# Reading a minibinder's interface with a TIGR02391 family protein

The target, a TIGR02391 family protein from an Acidobacteriota bacterium, possibly a single domain of it: MIQINQKEQEKAYVHEQFTRNFKELQLLGQGLMKDHETGKLNAKKLEKSAKSINRCARTLKPILALGDLGEEQNFDKEIGTSVEFDSSIRKLGTLIWDFAHNPALKNSKVFDTKHAARAQSDLLTIIELSKLLGDRAKTYPGSSVTTQK

The starting binder, 93 residues long: SDEDDDELTEEELEDLDELEELIEELKELYRKYRRLKRGGPDEENKKEMKEIKKEFRKALEKALPILKKNADNGFFITPKMQVLRLVRKMEAQ

In silico complex, binder last:
């Protein structure tokens, strides 16, 4: 009985980790975009947000088994200017939104292989871009776009 | 939501275990296919690549009914994503 209970516990743990991190990633992306749009994003908030997004997305990667087929996305973009930061932050927010709203991830009845492939690409890019933003966040000059609400 | 309401039945656990085995088989068939494709276009490679696609299709024919049977169960989203990814990658070959 020990082995059967352990297998059930492992599957429940993986499911809980997927559900928790999938929801948390969406909330982190929404918060990042809100801070950016309202002019409240600074270097410290960007660093914290990017690192949390990266950790969350990296936890999801093995759950979805996205990395063991030799597929890698390398982000060789450097972020140094205010414009480059703003575009990268917006791209990260868009990627997270697209991932969280991917029909195949939100609905177990969706069997479209295009949606599954998009989810993989989006997650891998989220991982790389959030790492880059987190590593460079200390040089972020703050929200450079005046936002009218 | 109560954690007790999210327990897997024995049948669902068996279905997940079978899916895990089929996914590993699908992964290995894809890896073999890719190795043969990199080895160049000789007749022996082409013949074995054809057999690998047949085996892949047979394993997929076993996996899809399990996924569809359990389509209302969120525990099956992640193995579904793994299978669908492998299908698309093999189709791209």
């Amino acid at each position: 009985m020990i082995q059967i209970n352990q297998k059930e516990q492992e599957k429940a743990y993986v499911h809980e980790q997927f559900t928790r991190n999938f929801k948390e990633l969406q909330l982190l992306g929404q918060g990042l975009m809100k801070d950016h749009e309202t002019g409240k994003l600074n270097a410290k908030k960007l660093e914290k947000s990017a690192k949390s997004i990266n950790r969350c997305a990296r936890t999801l990667k093995p759950i979805l088994a996205l990395g063991d087929l030799g597929e890698e996305q390398n982000f060789d973009k450097e972020i140094g200017t205010s414009v480059e930061f703003d575009s990268s932050i917006r791209k990260l927010g868009t990627l997270i939104w697209d991932f969280a709203h991917n029909p195949a991830l939100k609905n177990s009845k969706v069997f479209d292989t295009k949606h599954a492939a998009r989810a993989q690409s989006d997650l891998l890019t989220i991982i790389e871009l959030s790492k880059l933003l987190g590593d460079r966040a200390k040089t972020y000059p703050g929200s450079s776009v005046t936002t009218q609400k | 939501s109560d954690e007790d309401d999210d327990e897997l039945t024995e049948e669902e656990l068996e279905d997940l275990d079978e899916l895990e085995e089929l996914i590993e088989e699908l992964k290995e068939l894809y890896r073999k296919y890719r190795r043969l494709k990199r080895g160049g276009p000789d007749e022996e490679n082409k013949k074995e690549m054809k057999e690998i696609k047949k085996e892949f299709r047979k394993a997929l024919e076993k996996a899809l009914p399990i996924l569809k049977k359990n389509a209302d169960n969120g525990f099956f989203i992640t193995p579904k994503m793994q299978v669908l990814r492998l299908v698309r990658k093999m189709e791209a070959q």

On the target, the site spans a helix bearing K7, K11 and F18, a hydrophobic stretch from I63 to L69, and a loop around F111 that leads into a helix bearing T113 and A116. The binder meets it with three helices and their neighboring loops.

All structures and shifts in binding here are computed, and none is measured. Each mutant is built on the baseline, the best design so far, and compared with it.

## Helix 1 and helix 3

Problem: Binder L16, in helix 1, rests against target K11. Does L16R give better predicted affinity?

Solution: No, far poorer, and the baseline stays. The mutant has no reliable modelled position on the target. Arginine probably brings an unwelcome positive charge to a lysine whose hydrocarbon stem suits leucine.

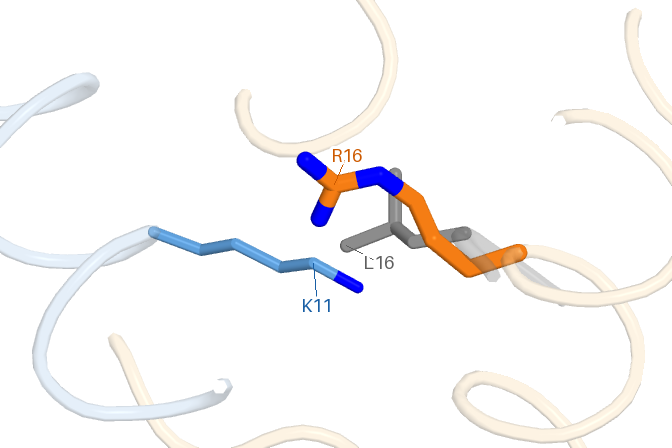
L16R beside target K11, with the old side chain gray, the new one orange and target residues blue. Dashes in these pictures mark polar contacts in a single prediction; the discussion ignores those that don't recur across predictions.

Problem: Binder R88, in helix 3, lies against target T113, K114 and A117. What does R88Y do to predicted affinity?

Solution: It raises it greatly, and Y88 joins the baseline. Tyrosine touches the same residues. Its broad ring likely covers them better, while removing a positive charge beside K114.

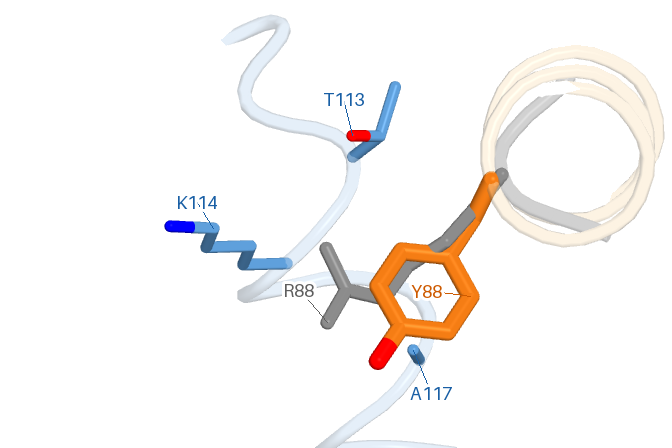
R88Y with target T113, K114 and A117.

Problem: Binder loop residues L8 and A71 touch target K11 and the S108/F111 patch respectively, while Y88 covers T113, K114 and A117. Do L8Q, A71G and Y88H together strengthen or weaken the modelled complex?

Solution: They weaken it greatly and are dropped. Q8 has no lasting contact, G71 only grazes S108, and H88 keeps just A117. Lost packing is the likely cause, though no single change can be blamed.

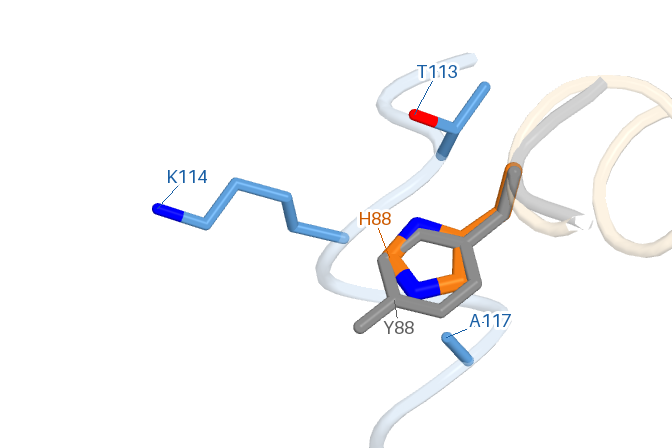
Y88H with target T113, K114 and A117.

Problem: In binder helix 3, Q82 touches target A65. R85 hydrogen-bonds to Q120 and the backbone of L64 and A65, and leans on L66, A116 and Q120. Is predicted binding lower or higher after Q82K and R85V?

Solution: Higher, and both are carried forward. K82 lies against L66, while V85 keeps arginine's packing partners without its hydrogen bonds. Hydrocarbon contact around L66 may matter more than those bonds, but the credit belongs to the pair.

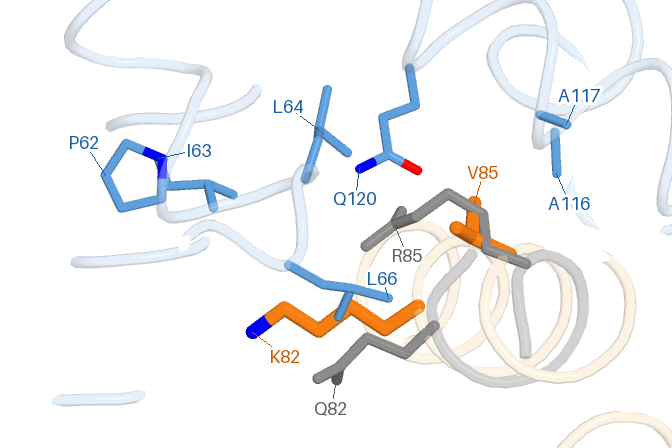
Q82K and R85V near target L64, L66, A116 and Q120.

Problem: Binder E20, in helix 1, forms a salt bridge with target K11, and L86, in helix 3, touches L66. Which is predicted to bind more tightly, the E20I/L86K mutant or the baseline?

Solution: The baseline, by far, so it stays. The mutant finds no dependable placement. Removing K11's acidic partner could be responsible, as could putting a charge against the nonpolar L66.

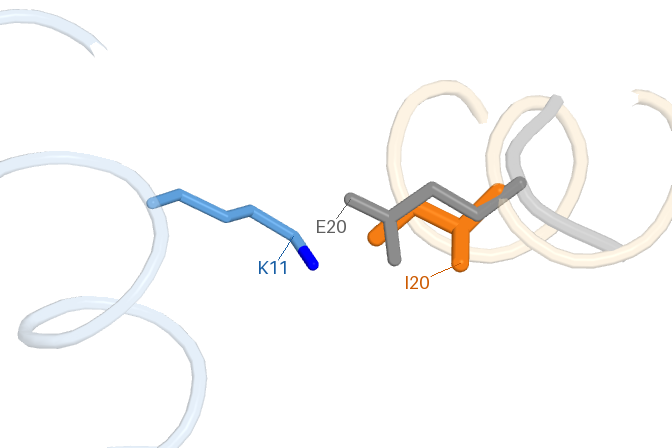
E20I beside target K11, with the mutant laid onto the earlier design's pose.

Problem: Binder L13, in helix 1, touches target E8 and K11. In helix 3, F75 meets A12 and H15, and L84 meets F111, T113 and A116. Is the L13W/F75Y/L84V mutant predicted to bind worse?

Solution: Yes, much worse, and it is discarded. Each new side chain keeps its partners, so those contacts do not explain the drop. Elsewhere, binder K68 leaves target F111 and K80 loses its bond to the V110 backbone, perhaps reflecting a disturbed fit along that loop.

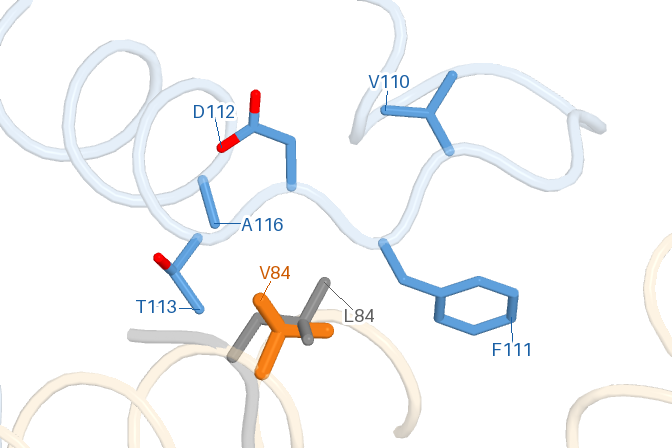
L84V among target V110, F111, D112, T113 and A116.

## Around the target's F111 and K11

Problem: Binder K68, in helix 2, lies on target F111. In helix 3, V85 touches L66, A116 and Q120, while A92 has no regular partner. Do K68R, V85Q and A92S improve predicted affinity?

Solution: No, it is about equal, and the baseline stands. R68 still lies on F111, and S92 remains free. Q85 keeps valine's packing and adds hydrogen bonds to the L64 and A116 backbone. Their benefit may be offset by the cost of taking a polar group out of water.

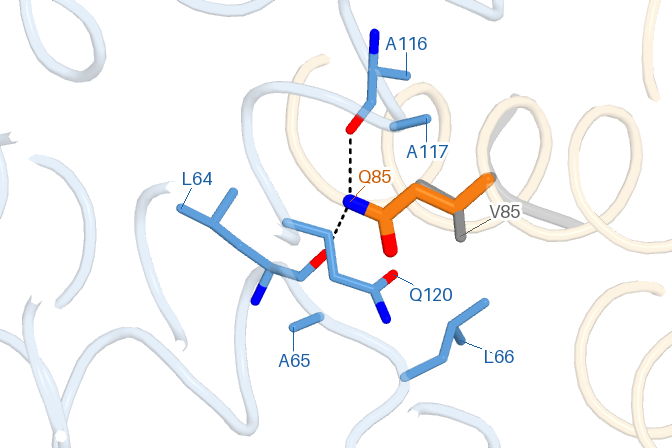
V85Q near target L64, L66, A116 and Q120.

Problem: Binder L13 sits against target E8 and K11. What does L13I do to computed affinity?

Solution: It leaves it essentially alone, so L13 stays. Isoleucine keeps E8 but lets go of K11, which binder F75 now touches. A similarly sized hydrophobic residue apparently serves as well.

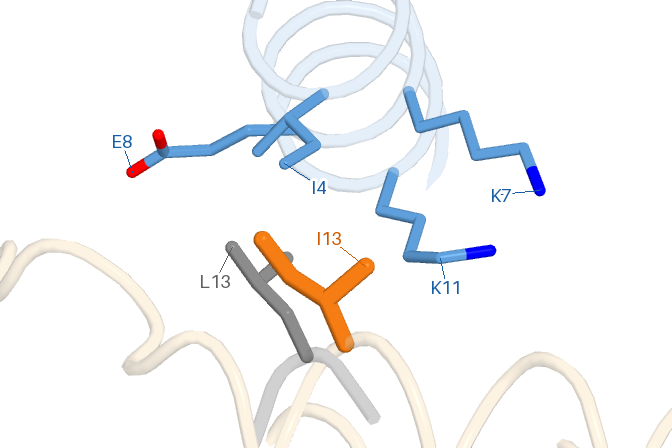
L13I near target I4, K7, E8 and K11.

Problem: Binder D72, in a loop, forms a salt bridge with target K109, and E91, in helix 3, just brushes T113. Do D72F and E91L strengthen or weaken the predicted complex?

Solution: They weaken it, and neither is kept. F72 spreads over N107, S108 and K109, while L91 finds no stable partner. A ring on this polar loop may be a poor trade for a charge pair, though E91L could also contribute.

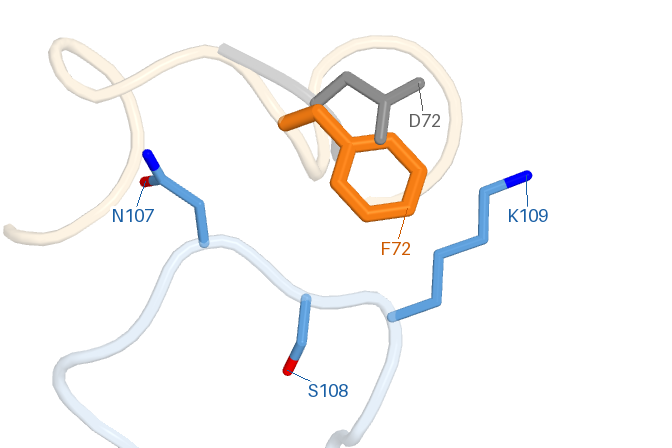
D72F with target N107, S108 and K109.

## The flanks of the site

Problem: Binder L8 touches target K11, and Y30, in helix 1, touches L69. Is predicted binding lower or higher after L8A and Y30H?

Solution: Lower, so the baseline holds. Neither smaller side chain stays in contact, and binder R31 also leaves L69. The mutant probably suffers from lost packing on one or both flanks.

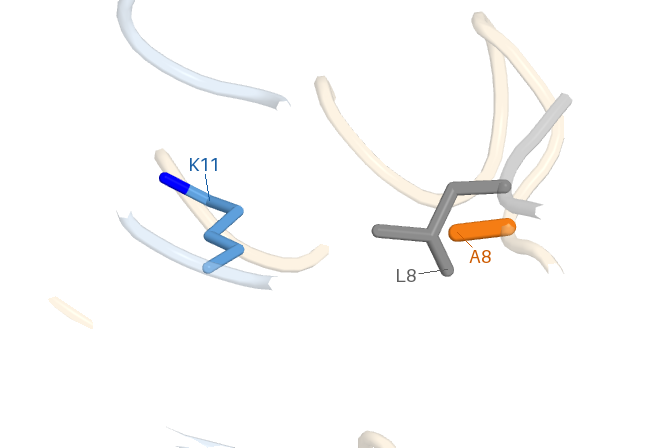
L8A beside target K11.

Problem: Binder K68 rests on target F111, while K89, in helix 3, only skims L69 and Q120. Which has tighter modelled binding, the K68R/K89A mutant or the baseline?

Solution: Neither; they look equivalent, and the baseline is retained. R68 keeps F111, and A89 is out of contact. Either long, basic side chain seems to suit the ring, and K89 likely contributes little.

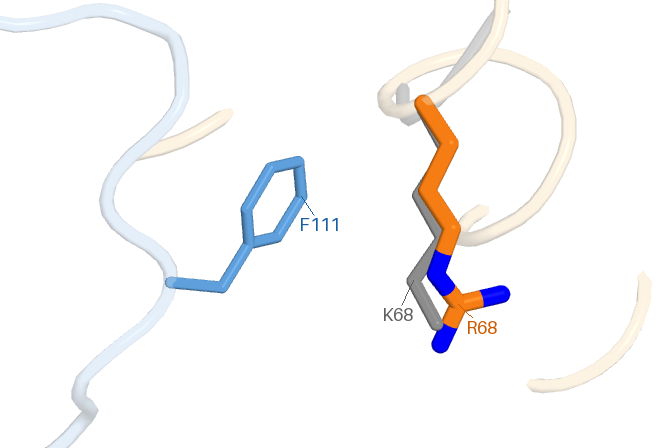
K68R against target F111.

## The patch at the target's F18 and L105

Problem: Binder E3, in the N-terminal loop, has no settled contact. Early in helix 3, I77 touches target F18, L105 and S108, and T78 touches F18, I63 and L64. Is the E3W/I77L/T78P mutant predicted to bind worse?

Solution: No, it is better and becomes the baseline. W3 hydrogen-bonds to the L105 backbone and lies on N107 and S108, and binder D5 gains a bond to H15. L77 keeps F18 and L105, while P78 keeps all of threonine's partners. Tryptophan may extend the interface, and proline may suit both the nonpolar patch and the start of a helix, but their effects are not separated.

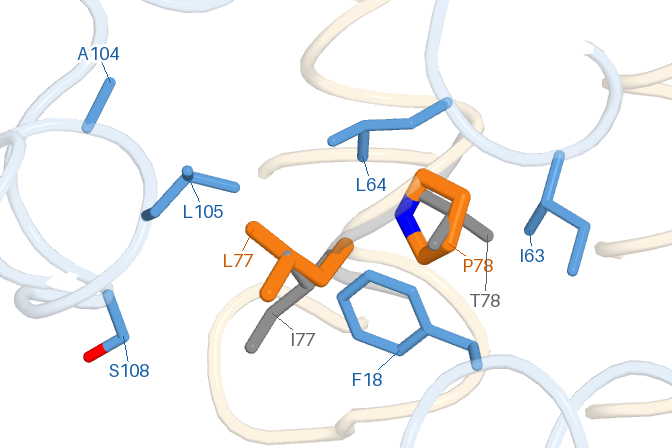
I77L and T78P near target F18, I63, L64 and L105.

Problem: Binder L77 and P78 both touch target F18, with L77 also on L105 and P78 on I63 and L64. Do L77I and P78L give better predicted affinity?

Solution: No, poorer, and both are rejected. I77 trades F18 for S108, L78 loses L64, and W3 comes away from the target. The L77/P78 pair may therefore help leave room for the tryptophan to settle.

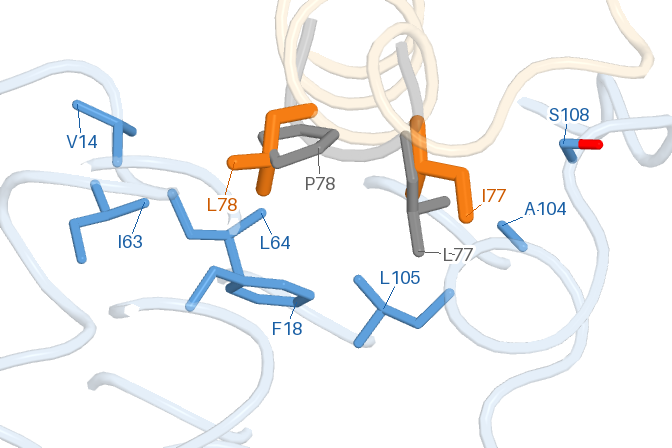
L77I and P78L near target F18, I63, L64, L105 and S108.

## Helix 1 and the loop before it

Problem: Binder D17 forms salt bridges with target K7 and K11, and Y30 touches L69. What do D17E and Y30W do to predicted affinity?

Solution: They leave it about the same and are not adopted. E17 touches K7 without the salt bridges, W30 keeps L69, and binder R34 bonds to the L69 backbone. Either those bridges matter little or the gains compensate.

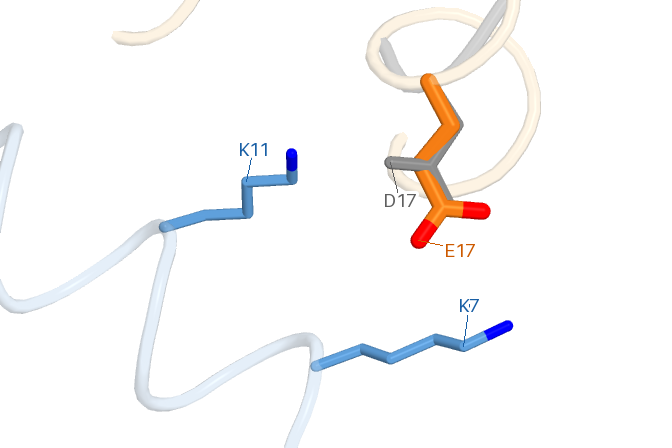
D17E with target K7 and K11.

Problem: Binder L8 leans on target K11. Does L8I strengthen or weaken the modelled complex?

Solution: It does neither, so L8 stays. Isoleucine shifts onto target E8, and binder D5 loses its bond to H15. Keeping some hydrophobic contact here may matter more than the exact partner.

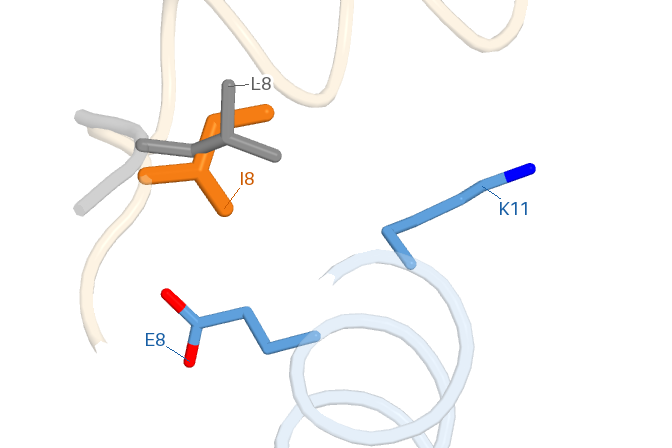
L8I with target E8 and K11.

## What this target asks of a binder

The best design carries E3W, I77L, T78P, Q82K, R85V and R88Y, and is predicted to bind far better than the start: SDWDDDELTEEELEDLDELEELIEELKELYRKYRRLKRGGPDEENKKEMKEIKKEFRKALEKALPILKKNADNGFFLPPKMKVLVLVYKMEAQ

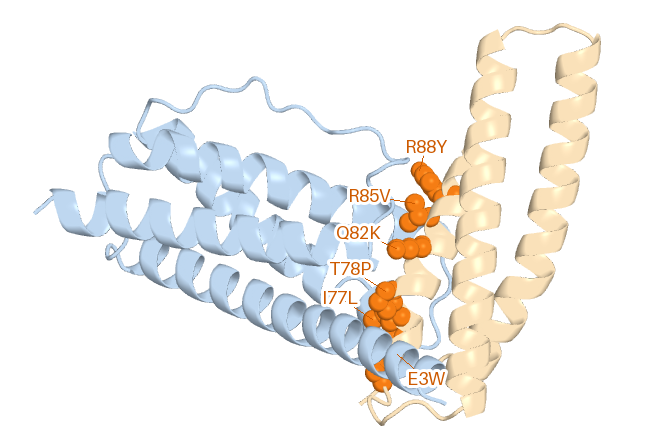
The whole final complex, with the target pale blue, the binder pale orange and side chains that differ from the start as orange spheres.

The predictions favor a largely nonpolar face on binder helix 3. L77 and P78 cover target F18, with M81 and L84 alongside, and K82, V85 and L86 gather around target L66. Position 85 appears to accept glutamine too. The clearest single gain comes from tyrosine at 88, over target T113, K114 and A117. Binder K80, never changed, hydrogen-bonds to the target backbone at A104, N107 and V110.

Around target K11, the predictions favor leucine at binder position 16, leucine or isoleucine at 8 and 13, and acids at 17 and 20. The best-ranked arrangement also has W3 and D72 at the target's N107–K109 loop, an aromatic residue at 30 against L69, and a long basic residue at 68 against F111.

They argue most directly against arginine at binder position 16. On the less certain evidence of combined changes, they also disfavor a charge at 86, losing the acid at 20 or 72, and smaller side chains at 8, 30, 71, 84 or 88.